# Mutational analysis of a minibinder against rubrerythrin

Target, bacterial rubrerythrin: MPIVFNAAEAFEMAQQIERNGARFYRKAADSNPAEASFLRQLADQEDEHLATFTELKNALPDRASESTAHDPDGEGSLYLQAIASGYVFDPKRDPSAILAGNETFQQIATTAIGLEKDSIVFYSGLKIVTLQQLGRDKLDLIIAEELQHIAWLSQKLDSK

Starting binder, 64 residues: SPLPSPLAAFVIRFLSDIIILYKEANTEQGKKIIKEAREYLKEIRPYFGNEEDKELIRELLRFA

Backbone model:
Amino acid sequence: MPIVFNAAEAFEMAQQIERNGARFYRKAADSNPAEASFLRQLADQEDEHLATFTELKNALPDRASESTAHDPDGEGSLYLQAIASGYVFDPKRDPSAILAGNETFQQIATTAIGLEKDSIVFYSGLKIVTLQQLGRDKLDLIIAEELQHIAWLSQKLDSK
Amino acid sequence: SPLPSPLAAFVIRFLSDIIILYKEANTEQGKKIIKEAREYLKEIRPYFGNEEDKELIRELLRFA
């Protein structure tokens, strides 16, 4: 599917990233009782981010969802594709599907850190065009919280 | 001749769509967003590395 590139689509990608992240953390929590409370806390924060991106998308005019993406050379889409990972770029890929249910916390945390890094790269790349009136401050906060998730996950790995 | 960088194309295309969208909506919030887009384009234009990118931004500013 060719990427049609407008603000509504960017926020929709962000919504899917956060939805997938919350699902990943909850599935991981179901199979890791020792860290379930921590993992569910991360999932709850992903849900808050999802709500924020939903608010940003809904603030756009109704016609924002009608794509007229005139990107004749495809160069704008190339940038977005370059800053997106496979899970970020392809919303049909659900990272929670890779969880078999027998992973160690080390395996879960290592995968989660990678997903958080991919999200941060995408959000940072999107920030370049996210005007203040479109929610740049909220995007900055979400990036900071995703970085905090990495720090917490890394700290738990090091404490073992 | 070189094509615009992917970053320049992304910025120009995204902000162009925003400006068109909000000109059509013609709301007070939209007027503020267009004003901010214009200010941002003026601010970032010197940081683009080639004259083609700078010219595209100039054209968008003239439209907005």
């Amino acid at each position: 599917m060719p990427i049609v590139f407008n603000a509504a689509e960017a926020f929709e990608m962000a919504q899917q990233i956060e939805r997938n992240g919350a699902r990943f953390y909850r599935k991981a929590a179901d199979s890791n009782p020792a860290e379930a409370s921590f993992l569910r806390q991360l999932a709850d924060q992903e849900d808050e981010h999802l709500a924020t991106f939903t608010e940003l998308k809904n603030a756009l005019p109704d016609r924002a969802s009608e794509s007229t993406a005139h990107d004749p050379d495809g160069e704008g889409s190339l940038y977005l594709q370059a800053i997106a990972s496979g899970y970020v770029f392809d919303p049909k890929r659900d990272p929670s599907a890779i969880l078999a249910g027998n992973e160690t916390f080390q395996q879960i945390a290592t995968t989660a850190i990678g997903l958080e890094k991919d999200s941060i790269v995408f959000y940072s790349g999107l920030k370049i065009v996210t005007l203040q009136q479109l929610g740049r401050d909220k995007l900055d906060l979400i990036i900071a919280e995703e970085l905090q998730h990495i720090a917490w996950l890394s700290q738990k790995l090091d404490s073992k | 001749s070189p094509l615009p960088s992917p970053l320049a194309a992304f910025v120009i295309r995204f902000l162009s769509d925003i400006i068109i969208l909000y000109k059509e909506a013609n709301t007070e919030q939209g007027k503020k967003i267009i004003k901010e887009a214009r200010e941002y384009l003026k601010e970032i234009r010197p940081y683009f590395g080639n004259e083609e990118d700078k010219e595209l931004i100039r054209e968008l500013l003239r439209f907005a």

The binder's first helix lay across a largely nonpolar surface formed by target Y79, I128 and V129, and ran alongside the target loop containing P61, R63, H70 and D71. Its second helix met target L131, Q132 and Q133. All structures and changes in binding were computed, and none was measured in the laboratory. Mutations are always the binder's, and each design was made from and compared with the baseline, the best design up to that point.

## 1. L15M and I33V

Carrying L15M and I33V, the binder was predicted to bind more strongly than the starting design. In the first helix, M15 kept leucine's contact with target L131 and also reached V129, plausibly through its longer, flexible side chain. In the second, V33 still touched target Q133. The two effects could not be separated, and this design became the baseline.

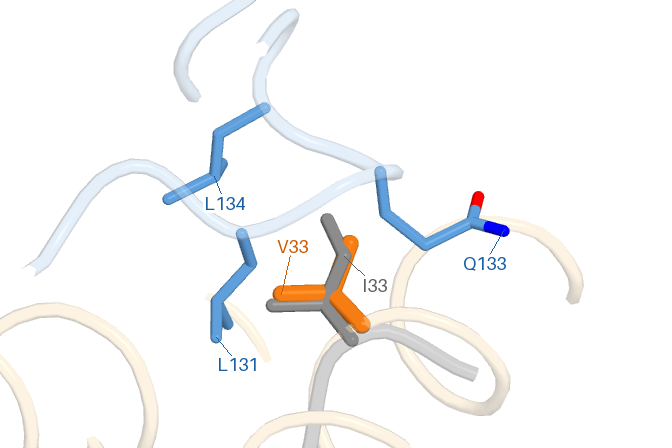
I33V near target L131, Q133 and L134, with the old side chain gray, the new one orange and target residues blue. In every panel, a dashed line is a polar contact in that particular model; only those that persist from model to model count as bonds in the text.

## 2. L7R, L21G and E36R

With L7R, L21G and E36R, predicted binding was greatly impaired, and no reliable complex emerged. Binder L7 had rested on target Y79 and I128, L21 on P61, R63 and A64, and E36 had hydrogen-bonded to the backbone of Q132 and Q133. Burying a charge, deleting a side chain or reversing a charge could each have been responsible.

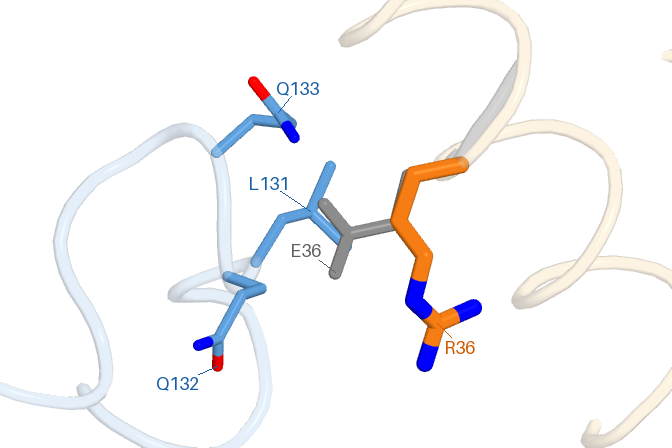
E36R laid onto the baseline pose, near target L131, Q132 and Q133.

## 3. P6L and Y22F

Introducing P6L and Y22F left computed binding about the same. Binder L6 extended proline's contact with target Y79 to E75 and L78. Without the hydroxyl, F22 gave up a hydrogen bond to the backbone of target A59 but added L60 and L134 to its P61 contact, perhaps an even exchange. Neither mutation was retained at this stage.

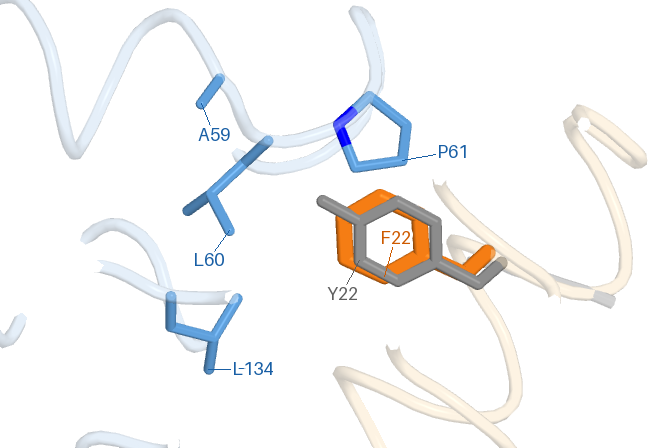
Y22F near target A59, L60, P61 and L134.

## 4. S5P and N50R

Carrying S5P and N50R, the binder formed a modelled interaction that roughly matched the baseline's. Proline removed binder S5's hydrogen bond to target E75, while R50, at a loop position previously without steady contact, formed a salt bridge to the same glutamate. One may have offset the other, and the baseline stood.

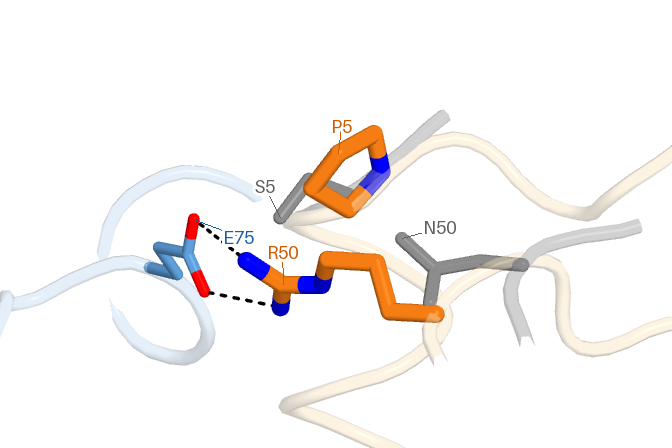
S5P and N50R near target E75.

## 5. F10V, M15Y and Y22F

With F10V, M15Y and Y22F, the binder was greatly impaired in predicted binding and could not be placed reliably. Binder F10 had nestled among target F5, G76, Y79, L80 and V129, a space valine probably could not fill. Tyrosine may also have crowded target V129 and L131. Y22F, tolerated earlier, was the least likely cause.

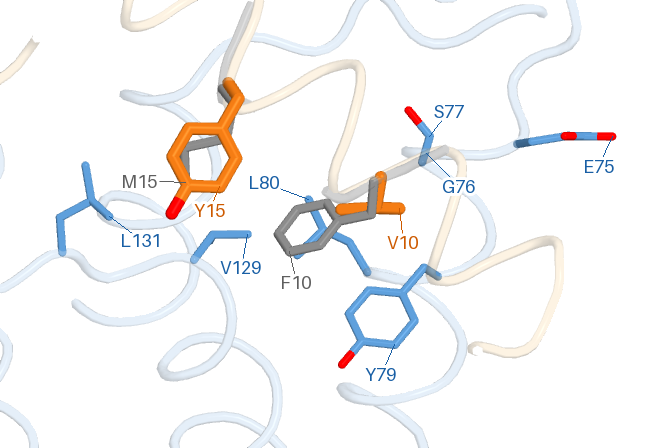
F10V and M15Y laid onto the baseline pose, near target Y79, L80, V129 and L131.

## 6. L7I, K32L and E36H

When L7I, K32L and E36H were introduced, the prediction was severe impairment, with no dependable binding arrangement. Isoleucine's branching may have fitted poorly against target Y79 and I128. Binder K32 and E36 had both met target Q133, and neither leucine nor histidine could reproduce the carboxylate's hydrogen bonding. As in design 2, positions 7 and 36 changed together.

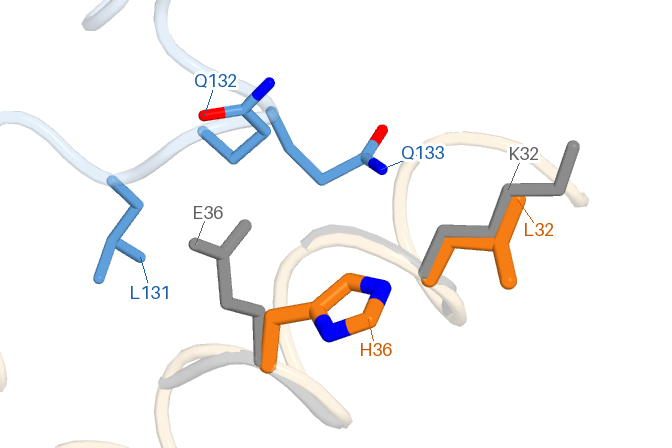
E36H and K32L laid onto the baseline pose, near target L131, Q132 and Q133.

## 7. Y22F and E52R

Carrying Y22F and E52R, the binder was expected to bind about as well as the baseline. Binder F22 again traded the hydrogen bond to target A59 for contact with L60 and L134. R52, in the third helix, only grazed target E75, where glutamate had made no steady contact. The design was not adopted.

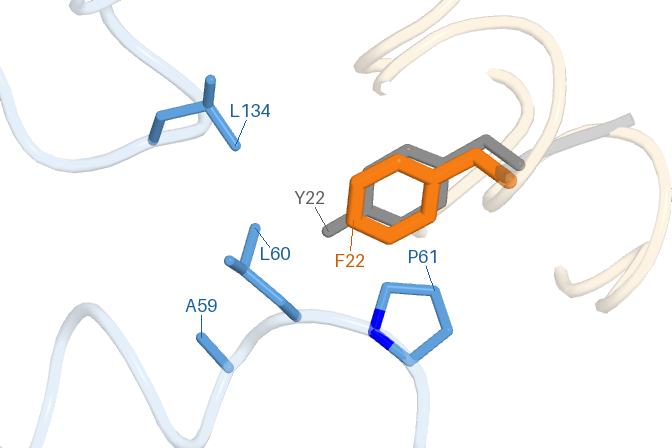
Y22F beside target A59, L60, P61 and L134.

## 8. V11I, F14L and D17Y

With V11I, F14L and D17Y, predicted binding was impaired. Binder I11 added target I128 to its V129 contact, but the smaller L14 lost target A7 and L134 while gaining N6. Y17 spread along the target loop and hydrogen-bonded to the A64 backbone, yet forfeited aspartate's bonds to A7 and T68. The new packing apparently did not compensate.

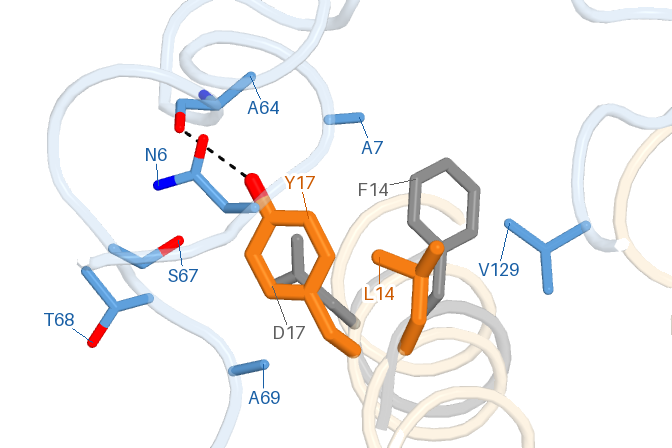
D17Y and F14L near target N6, A7, A64, T68 and V129.

## 9. S5P and D17Q

Introducing S5P and D17Q produced essentially no change in computed binding. Binder P5 again lost the hydrogen bond to target E75. Q17 kept the bond to the target A7 backbone but let go of T68 and A69. The contacts did not explain why these losses cost so little, and the baseline remained.

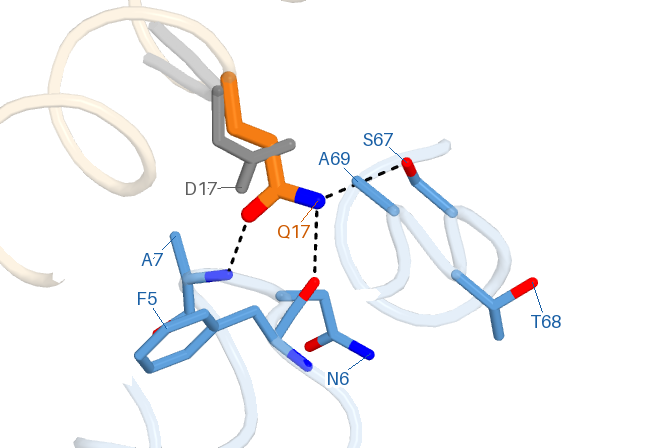
D17Q near target N6, A7, T68 and A69.

## 10. A9G, E24L and Q29Y

Carrying A9G, E24L and Q29Y, the binder formed a far weaker predicted interaction. None of the new residues held steady contact, whereas binder A9 had touched target E75, E24 had brushed R63 and Q29 had hydrogen-bonded to Q133. The binder shifted, and its R13 lost a salt bridge to target D71. Glycine may also have loosened the first helix.

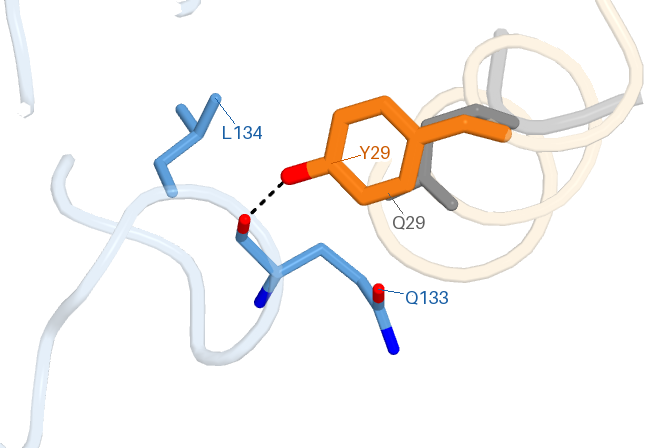
Q29Y near target Q133 and L134.

## 11. L7W, A9T and V33W

With L7W, A9T and V33W, modelled binding was greatly impaired, and the binder's placement became uncertain. Tryptophan was probably too bulky where leucine had met target Y79 and I128, or where valine had met Q133. Threonine, less suited to helices than alanine, may have added strain beside target E75.

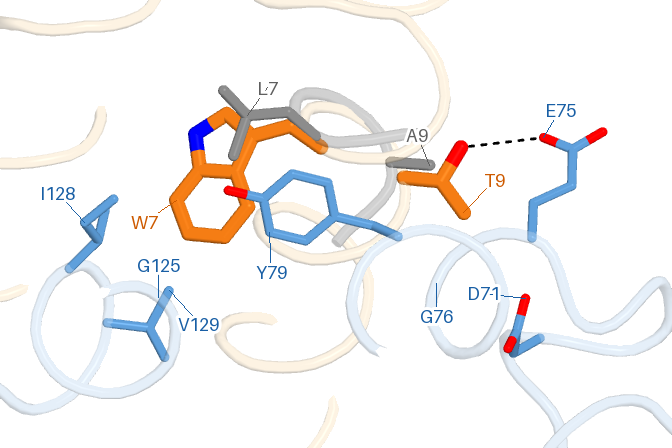
L7W and A9T near target E75, Y79 and I128.

## 12. S5T, F10L and L21M

When S5T, F10L and L21M were introduced, predicted binding declined. Binder T5 lost the hydrogen bond to target E75, and M21 exchanged target R63 and A64 for L60. L10 still touched target L80 and V129 but no longer reached F5, G76 or Y79. Together with design 5, this suggested that the pocket preferred a larger side chain.

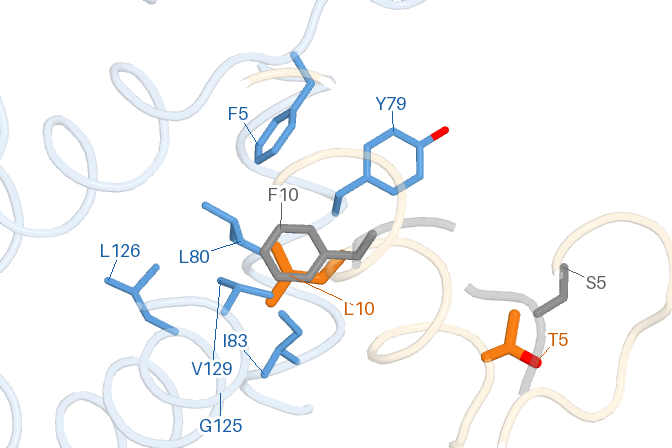
F10L and S5T near target F5, Y79, L80 and V129.

## 13. R13Q, A25V and E36Y

Carrying R13Q, A25V and E36Y, the binder was predicted to bind far more weakly, without a credible docked structure. Glutamine could not preserve binder R13's salt bridge to target D71, valine added bulk against P61, and tyrosine replaced the carboxylate bonded to the Q132 and Q133 backbone. Position 36 was again implicated, though not isolated.

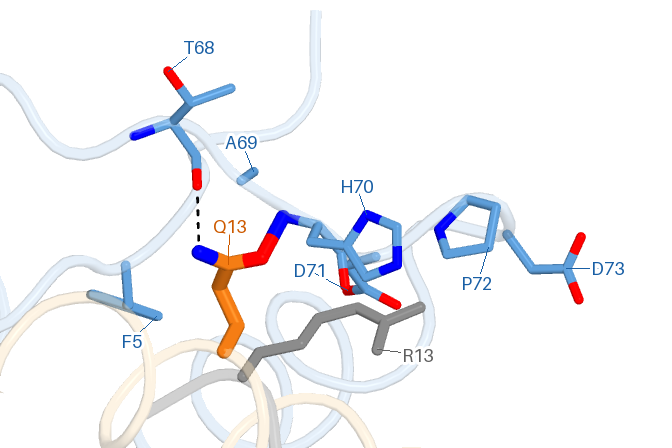
R13Q near target F5, H70 and D71.

## 14. L7F, A9G and Q29N

With L7F, A9G and Q29N, the binder was impaired in computed binding. Binder F7 kept target I128 but lost Y79, suggesting that the ring fitted less well than leucine. G9 lost target E75, and the shorter N29 no longer hydrogen-bonded to Q133. A new salt bridge from binder R13 to target E75 did not restore the balance.

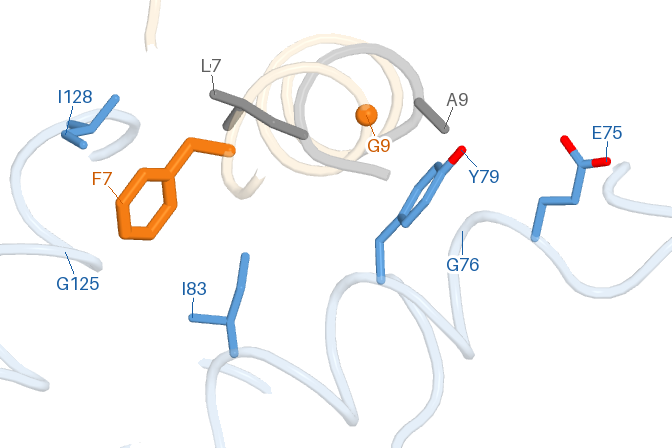
L7F and A9G near target E75, Y79 and I128.

## 15. R13A, Y22F and K32E

Introducing R13A, Y22F and K32E improved predicted binding. Binder A13 kept contact with target F5 but surrendered arginine's bonds to H70 and D71. F22 packed against target L60, P61 and L134, and E32 touched Q133 as lysine had. These contacts did not explain the gain, although a small, helix-favoring alanine may have let the helix sit more comfortably. All three mutations entered the baseline.

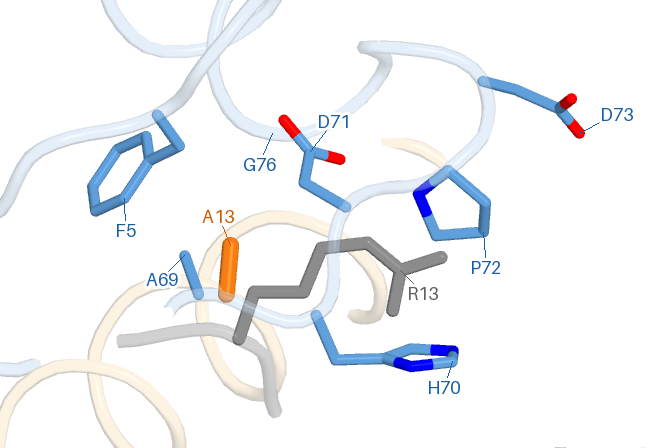
R13A near target F5, H70 and D71.

## 16. P6L, N50R and L56Y

Carrying P6L, N50R and L56Y, the binder formed a stronger modelled interaction than the baseline. Binder L6 again added target E75 and L78, and R50 formed its salt bridge to E75, while S5 lost its bond there. Y56 reached target H70 from the third helix, where leucine had made no steady contact. P6L and N50R had each appeared in neutral designs, so the gain may have reflected Y56 or the combination. All three were carried forward.

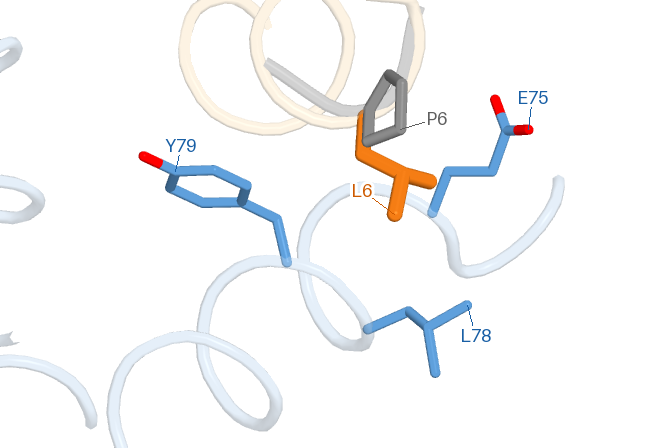
P6L near target E75, L78 and Y79.

## 17. A9H and Y56S

With A9H and Y56S, predicted binding was impaired. Binder H9 added a hydrogen bond to target E75, but S56 no longer reached H70. Binder I12 and S16 also lost target H70, and D17 lost its salt bridge to R63. The tyrosine may have helped hold this loop against the binder, although a cost from histidine could not be excluded.

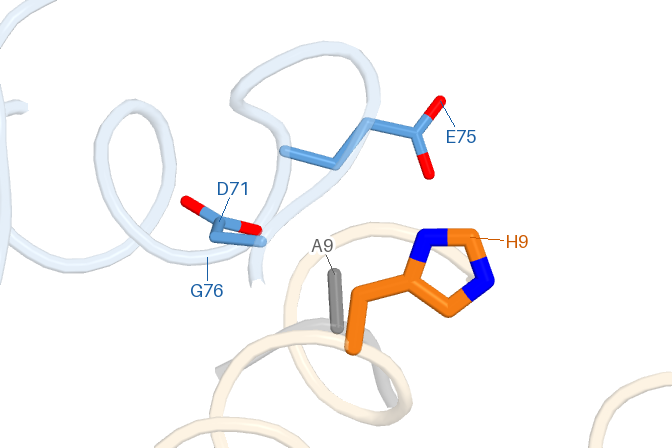
A9H near target D71, E75 and G76.

## 18. F14K, F22I and Y40Q

When F14K, F22I and Y40Q were introduced, computed binding fell sharply and no trustworthy complex was obtained. Lysine brought charge to the nonpolar patch of target F5, A7, V129 and L134. Isoleucine offered less surface to target L60 and P61, and glutamine probably could not match binder Y40's packing on L131 and hydrogen bond to the I128 backbone.

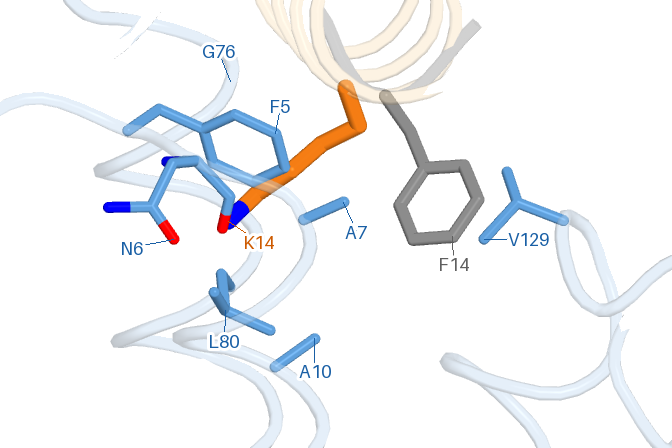
F14K laid onto the baseline pose, near target F5, A7 and V129.

## 19. F10Y, D17N and E36N

Carrying F10Y, D17N and E36N, the binder was expected to bind more weakly than the baseline. Binder Y10 kept its packing and gained a hydrogen bond to the target G125 backbone. N17 retained bonds to target A7 and T68 but lost the R63 salt bridge and the A69 bond, while N36 lost the backbone bonds to Q132 and Q133. Removing the two carboxylates was the likelier cause.

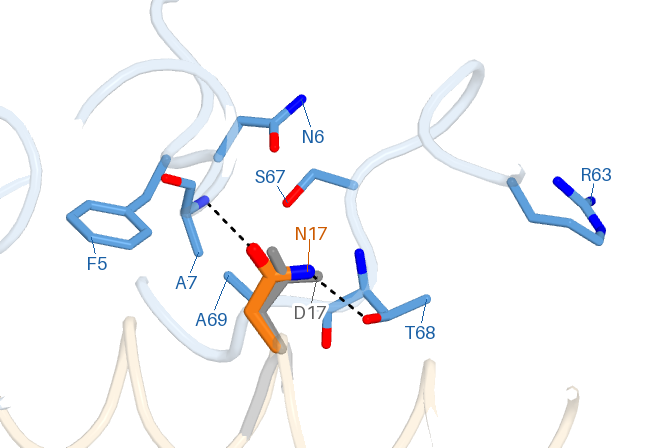
D17N near target A7, R63, T68 and A69.

## The final design and the target's preferences

Design 16 was the best overall. It carried P6L, R13A, L15M, Y22F, K32E, I33V, N50R and L56Y, had a confidently modelled interface, and was predicted to bind far better than the start.

Final binder: SPLPSLLAAFVIAFMSDIIILFKEANTEQGKEVIKEAREYLKEIRPYFGREEDKEYIRELLRFA

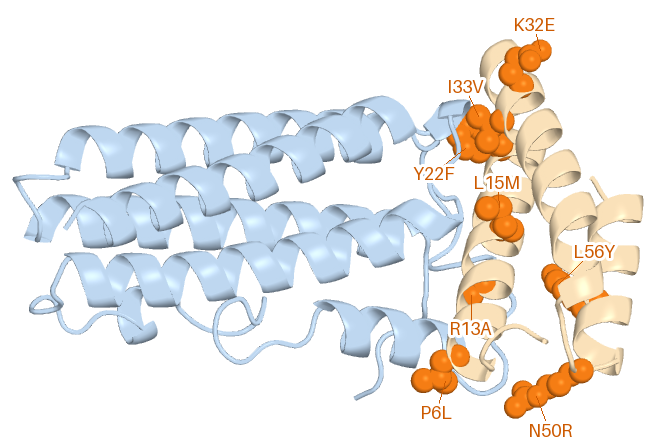
The final complex, with the target pale blue, the binder pale orange and side chains differing from the start as orange spheres.

Because mutations always came in groups, preferences at single positions remained inferences. The predictions favored a nonpolar core on the binder's first helix: leucine at 7 against target Y79 and I128, phenylalanine at 10 and 14 around target F5 and V129, and L21 and F22 against target P61. L6 and M15 extended this surface.

Around the core, they favored binder D17 bonded to target A7, T68 and R63, although glutamine had been tolerated in an earlier baseline. E36 and Y40 supplied hydrogen bonds to the target backbone at Q132, Q133 and I128, and every design replacing E36 fared worse. Alanine sufficed at binder positions 9 and 13, while R50 paired with target E75 and Y56 covered H70.

The predictions disfavored designs that put charge into the nonpolar core, shrank the rings at 10 or 14, reshaped L7, placed glycine in the first helix or removed the carboxylate at 36.